Side-chain substitutions in a minibinder against a Bacillaceae integrase

Our target is a site-specific integrase from Bacillaceae, possibly a single domain of it: MISSKKYWQSTHETIPAQTKMILNEYLLSLKMENKAVATIIKYRWILEKFLSECTTPLEKLTSNDVRRWLDEFSARRKPKTVDLVLATLSSFFYFCLDEEYMETTVMKKRWKPKIPQALPKYLDEFEYVRVKRTAE

We start from this 91-residue minibinder: DLRLLSRYFQQGKSLTRRIKRTDSEEGDRRLARAFRATIRKAERIVREAKRDGIDEDVYEDAKDLVGFLKRSAARASAMARRKRARAAARQ

Co-folded model of the target and the binder:
Amino acid sequence: MISSKKYWQSTHETIPAQTKMILNEYLLSLKMENKAVATIIKYRWILEKFLSECTTPLEKLTSNDVRRWLDEFSARRKPKTVDLVLATLSSFFYFCLDEEYMETTVMKKRWKPKIPQALPKYLDEFEYVRVKRTAE
Amino acid sequence: DLRLLSRYFQQGKSLTRRIKRTDSEEGDRRLARAFRATIRKAERIVREAKRDGIDEDVYEDAKDLVGFLKRSAARASAMARRKRARAAARQ
């Protein structure tokens, strides 16, 4: 419980240091945007799970990597939980694009044959994802 | 003070996006100067919070924000240079 005081910081041991720095910048951004404490803690937990289980560096991460993780994750989860994780990942990847940690989106719908609701659509659907992200 | 930090954070985000869209070196330099000014304002909060012994949360938030703004400014500058290089190669 080292970081209960710093709820916008991850100390997860298996996430590589560079990736963890990026995660912590993202969590800080949520705090600076006045997101609720509970929302930040939930997003942190989700992202820690994703980044510790999908260890491909962000600069090499592909849509297939994300889809594969989501397929495994969603197999035993309720739809509401999957929706929250999709919103969290979309928000995090948008931050990474915005801050130049990634050059292309990994959530492109065009490159997947049939993931019904596992990944947000390209630019036009960022508005849908943004609305779902307000479940703060 | 947290409202002030949030304002400086939003200024940094805005400057990053504007540098991405700027199509001139003079524009890039102007925006880089504004970015440095925002960073200096955040650094002043760090010094004041440390000196005055005000709320430890403000001090920690301000330190984290300064680190973020500096890294963000460096990334924005690097992106601006790549943007100019691509434009030159295209001509």

Let's walk across the site. The target offers a hydrophobic patch of L28, M32 and F95, an acidic region of E25, D98, E99 and E100, and a loop bearing K6 and W8. The binder meets these with helix 1, including F9, K13 and K20, and helix 3, including D64, F68, R71 and R75. All the structures here, and all the verdicts on binding, are computed rather than measured. Each variant is built on the running best and compared with it.

1. We begin with D57K, which leaves predicted binding about the same. On helix 3, D57 only grazes the target's K5, and the lysine finds no lasting partner. This edge position seems able to absorb a charge reversal. The starting design remains the running best.

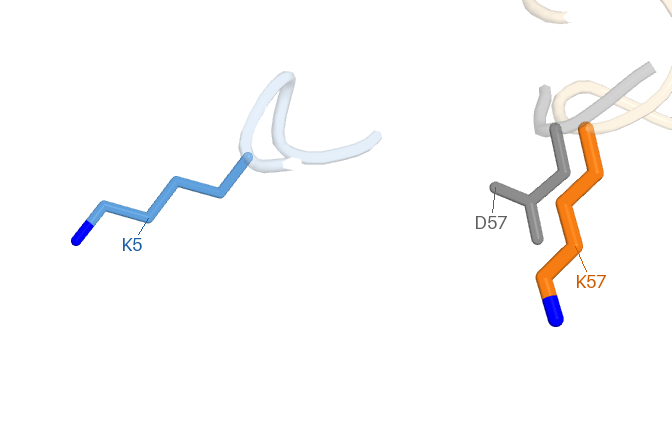
D57K beside target K5, with the old side chain in gray, the new one in orange and the target in blue. Dashes in these pictures mark polar contacts in a single prediction; the description keeps to bonds found in a majority of the models.

2. F68E is predicted to diminish binding sharply. The phenylalanine on helix 3 rests against the target's E25, F95 and E99, whereas with glutamate the binder cannot be placed reliably. Probably we have both removed a hydrophobic anchor and pushed a negative charge between acids.

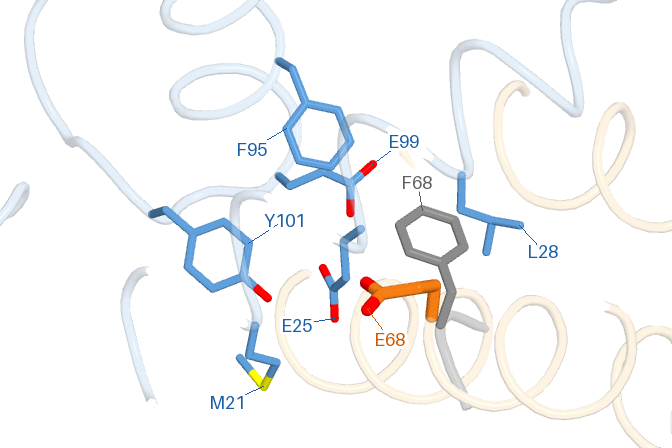
F68E overlaid on the earlier pose, among target residues including E25, L28, F95 and E99.

3. Together, L5V, T16I and R17N give a far poorer predicted binder. On helix 1, L5 brushes target M32, T16 brushes target D98, and R17 forms a salt bridge with that aspartate. None of the replacements holds a contact, and the binder shifts. Lost charge pairing may contribute, but we cannot separate the substitutions.

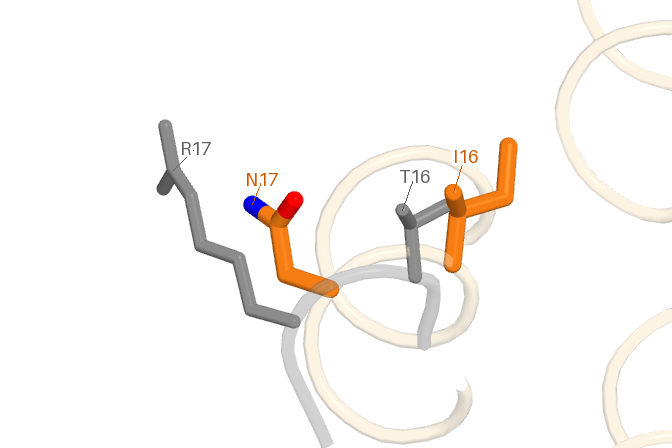
R17N and T16I, with the earlier binder overlaid on the variant's pose.

4. With D57N, predicted binding is essentially unchanged. The faint contact with target K5 disappears, as it does with lysine, again suggesting that it contributes little. We keep the aspartate.

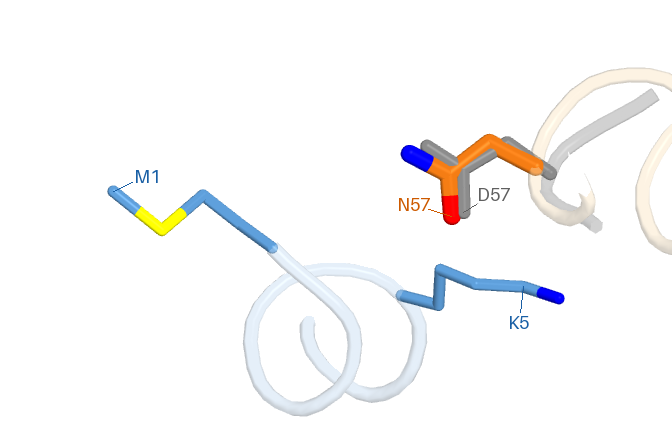
D57N with target M1 and K5.

5. D61A is predicted to boost binding. The helix 3 aspartate touches target K31 and M32 and forms a salt bridge with K31; alanine sits against target W8 and K31. Nearby, the binder's D57 and E60 now reach W8, and its L65 reaches M32. A small nonpolar side chain plausibly lets the helix settle more snugly, outweighing the lost salt bridge. This becomes the running best, so A61 carries forward.

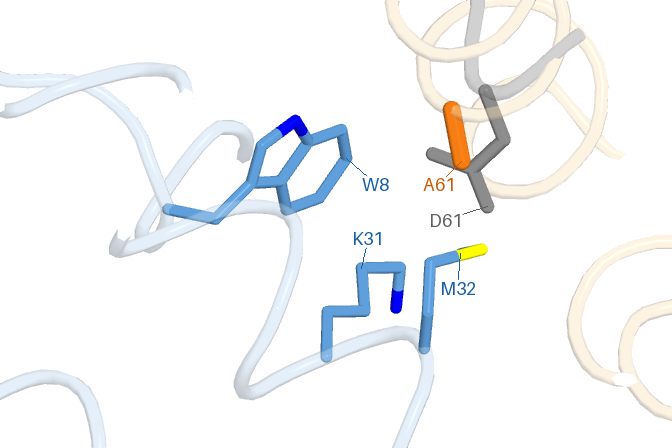
D61A with target W8, K31 and M32.

6. Next comes F9I, a much poorer predicted binder. Both side chains lie against target S29 and M32, so the immediate partners don't explain it. Farther along helix 1, however, K13 loses its salt bridges to target D98 and E99. Perhaps the flat ring seats the helix in a way that branched isoleucine cannot.

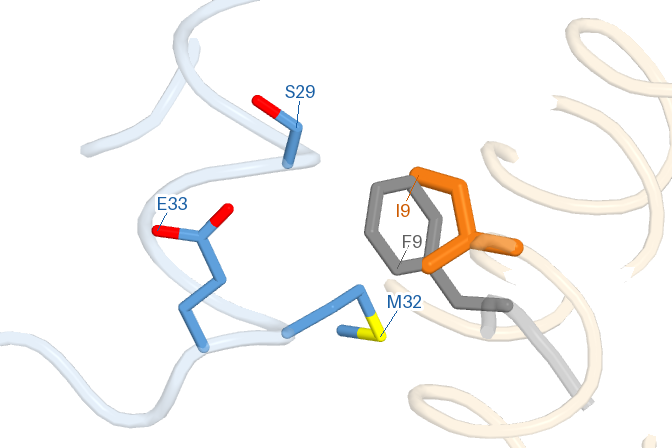
F9I with target S29, M32 and E33.

7. R75F greatly diminishes predicted binding. From helix 3, arginine forms salt bridges with target E25 and E99 and hydrogen bonds with the target's E99 backbone and Y101. Phenylalanine has neither the charge nor the side-chain donors for this work, which likely explains why it makes no stable contact.

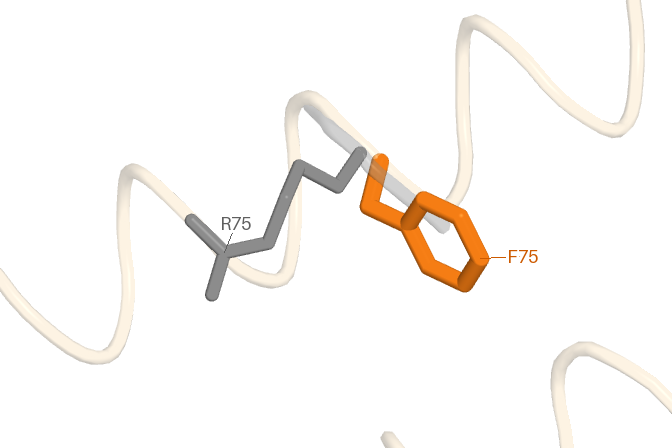
R75F, with the earlier binder superimposed on the variant's pose.

8. For S6W, the prediction is a far poorer binder. Serine on helix 1 hydrogen-bonds to the backbone of target M32. Tryptophan instead leans on target S29 and M32, while the binder's F9 loses those very partners. The bulky newcomer appears to displace its own neighbor.

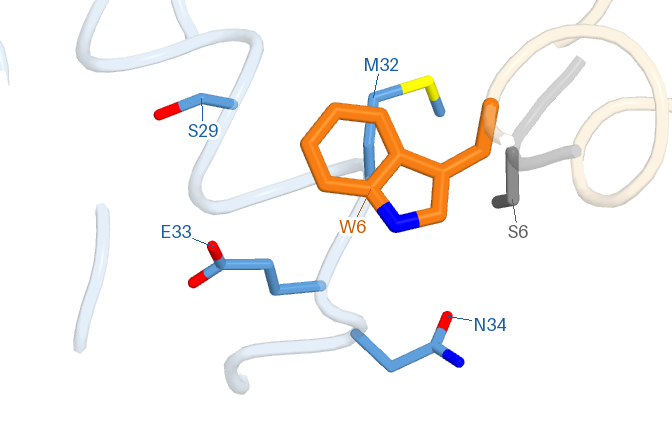
S6W with target S29, M32, E33 and N34.

9. R71Y is expected to diminish binding severely. This helix 3 position trades a salt bridge with target E25 for contact with target M21, and the binder's K13 and R17 both let go of target D98. Tyrosine's packing seems a poor exchange for charge pairing here.

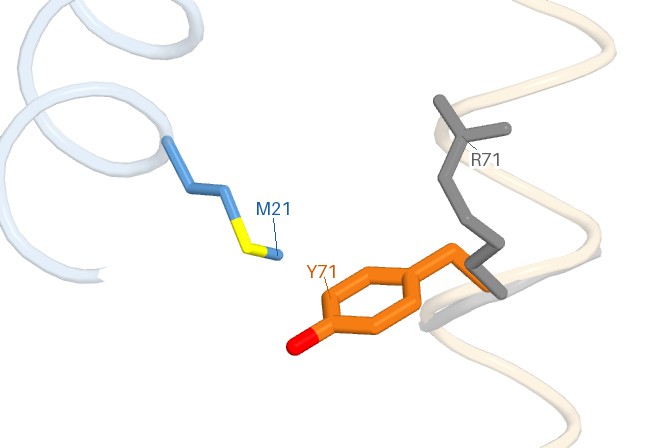
R71Y near target M21, with the earlier binder overlaid on the variant's pose.

10. K13R makes little difference to predicted binding. Arginine preserves the salt bridges to target D98 and E99 and adds contact with target F95, while the binder's F68 loses touch with target L28 and F95. Either positive side chain apparently serves, and the running best keeps lysine.

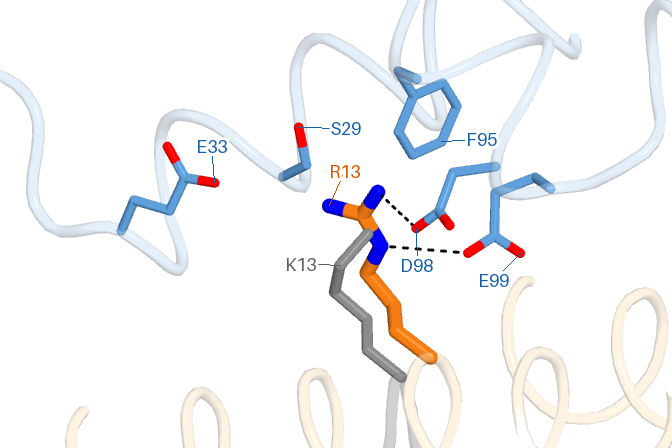
K13R with target residues including F95, D98 and E99.

11. F68D yields a far poorer predicted binder. Of the ring's target partners, E25, L28, F95 and E99, aspartate stays packed against only L28. Its charge lands close to E25, and the binder moves. As with glutamate, repulsion and lost hydrophobic surface are the likely causes.

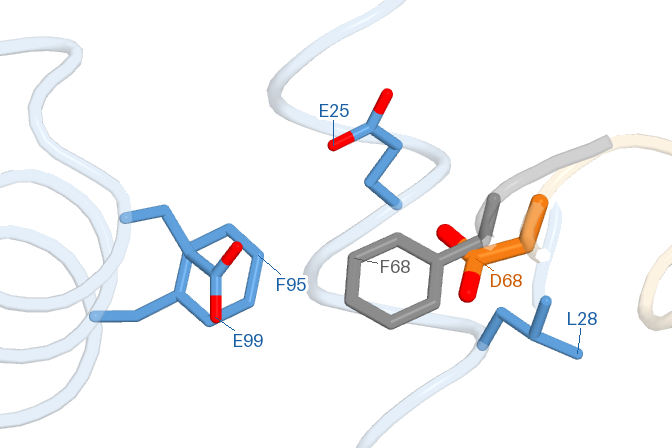
F68D with target E25, L28, F95 and E99.

12. The combination K20P, D57Q and E60L is predicted to diminish binding steeply. K20 hydrogen-bonds to the backbone of target D98 and pairs with target E100; proline scarcely reaches E100. Q57 makes a hydrogen bond to target K31 where the running best has a salt bridge, and L60 still touches target K6 and W8 but cannot pair charges. Proline, which tends to disrupt helices, is a natural suspect, though it is not tested alone.

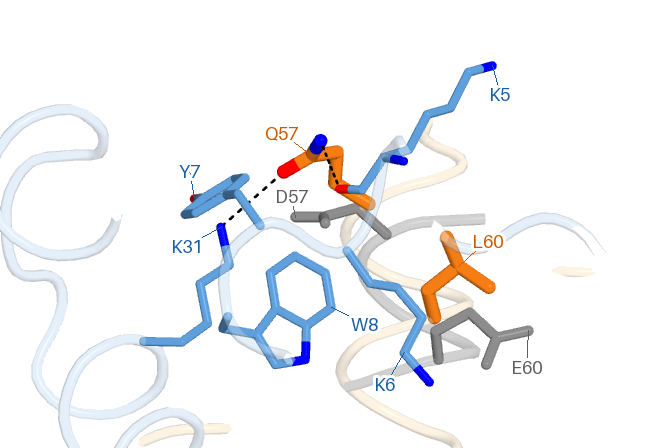
D57Q and E60L with target K5, K6, Y7, W8 and K31.

13. Q10H, K20N and D64E together make a poorer predicted binder. Position 10 remains at the fringe, near target E33. N20 offers target E100 a hydrogen bond in place of a salt bridge and gives up the target's D98 backbone. On helix 3, the longer E64 keeps target W8 and L28 and reaches Q9, but loses the salt bridge to target K6. Reduced charge pairing at either position could be responsible.

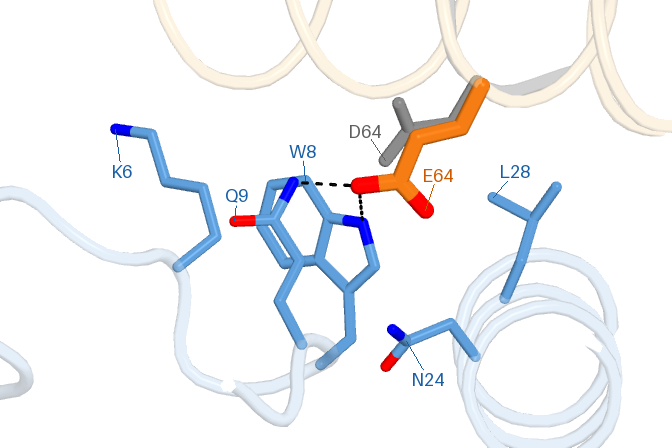
D64E with target residues including K6, W8, Q9 and L28.

14. Predicted binding holds roughly steady with E60Q. Glutamine stays against target W8 while surrendering the salt bridge to target K6, so that pairing looks dispensable, perhaps because the binder's D64 also engages K6. We retain E60.

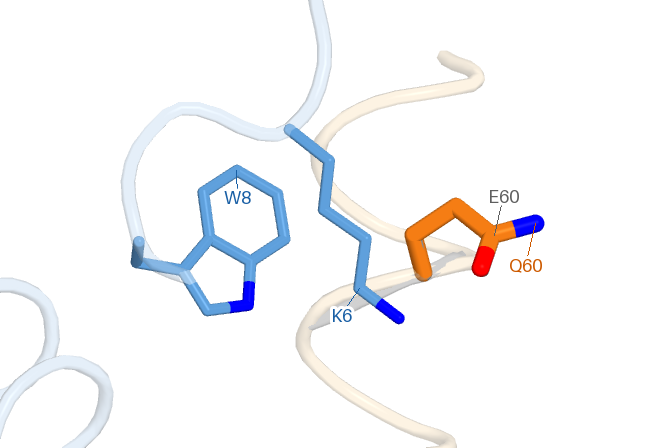
E60Q with target K6 and W8.

15. F9Y, R17H and M79A jointly boost predicted binding. Tyrosine keeps an aromatic ring against target S29 and M32. Histidine replaces the salt bridge to target D98 with a hydrogen bond and close contact. On helix 3, alanine touches target E100 as methionine does, and R75 gains packing against target E99. No single substitution can take the credit, and all three enter the new running best.

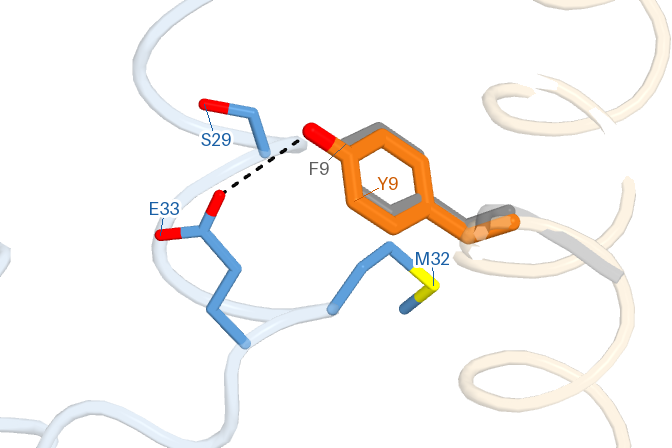
F9Y with target S29, M32 and E33.

16. With Y9H, R71Y and R75K, we get a much poorer predicted binder. H9 retains target S29 and M32. Y71 touches target M21 but loses E25, and K75 keeps only a hydrogen bond to target Y101. The vanished salt bridges are a plausible cause. Lysine does not reproduce arginine's network here, although the accompanying substitutions cloud that comparison.

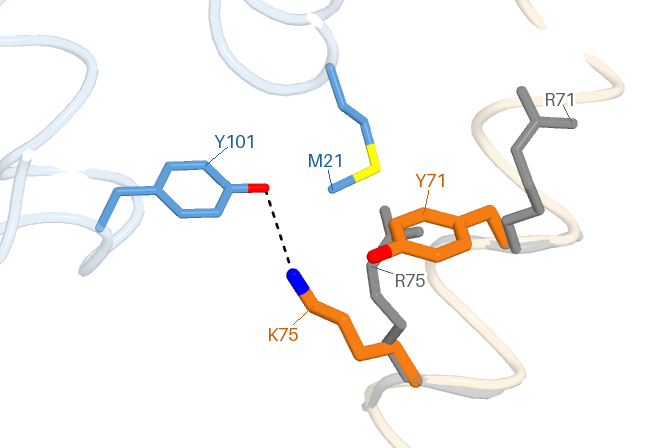
R75K and R71Y near target M21 and Y101, with the earlier binder overlaid on the variant's pose.

17. S6N, K13R and V58E leave predicted binding about where it is. Like serine, N6 hydrogen-bonds to the backbone of target M32. R13 maintains the salt bridges to target D98 and E99, and position 58 on helix 3 has no persistent target contact either way. The existing roles seem preserved, and the running best stands.

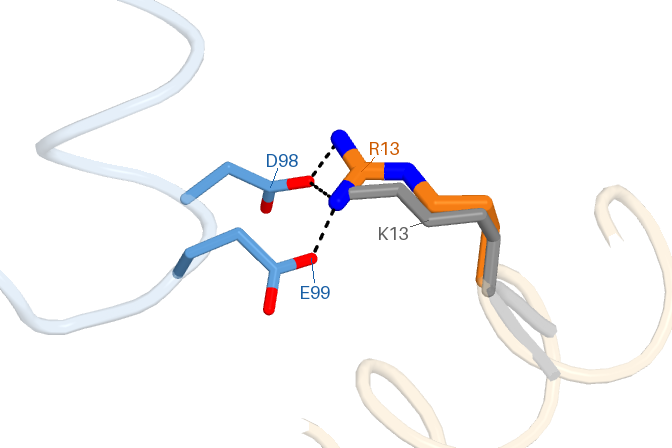
K13R with target D98 and E99.

The best design overall is therefore variant 15, which carries F9Y, R17H, D61A and M79A and is a far better predicted binder than the start, with a confidently modelled interface: DLRLLSRYYQQGKSLTHRIKRTDSEEGDRRLARAFRATIRKAERIVREAKRDGIDEDVYEAAKDLVGFLKRSAARASAAARRKRARAAARQ

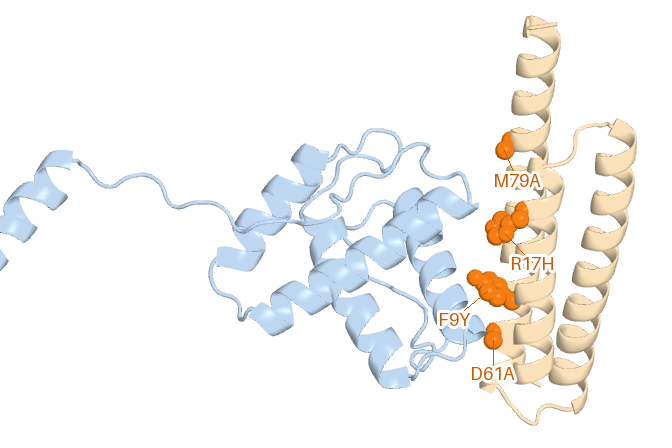
The final complex, with the target in pale blue, the binder in pale orange and side chains that differ from the start as orange spheres.

So what does this target want? The predictions favor aromatic rings over its hydrophobic patch: phenylalanine at binder position 68, and phenylalanine or tyrosine at 9. Facing its acidic region, they favor arginines at binder positions 71 and 75, lysine or arginine at 13, and probably lysine at 20, with histidine or arginine at 17. They also favor alanine over aspartate at binder position 61, a compact hydrogen-bonding residue at 6 and, more tentatively, aspartate at 64. Binder positions 57 and 60 look more forgiving.

The substitutions to avoid, by these predictions, are an acid at 68, isoleucine at 9, tryptophan at 6, an aromatic in place of arginine at 71 or 75, and probably proline at 20. Salt bridges are not all worth the same: those reaching the target's lysines from binder positions 60 and 61 can be given up, while those reaching target E25 and E99 appear well worth keeping.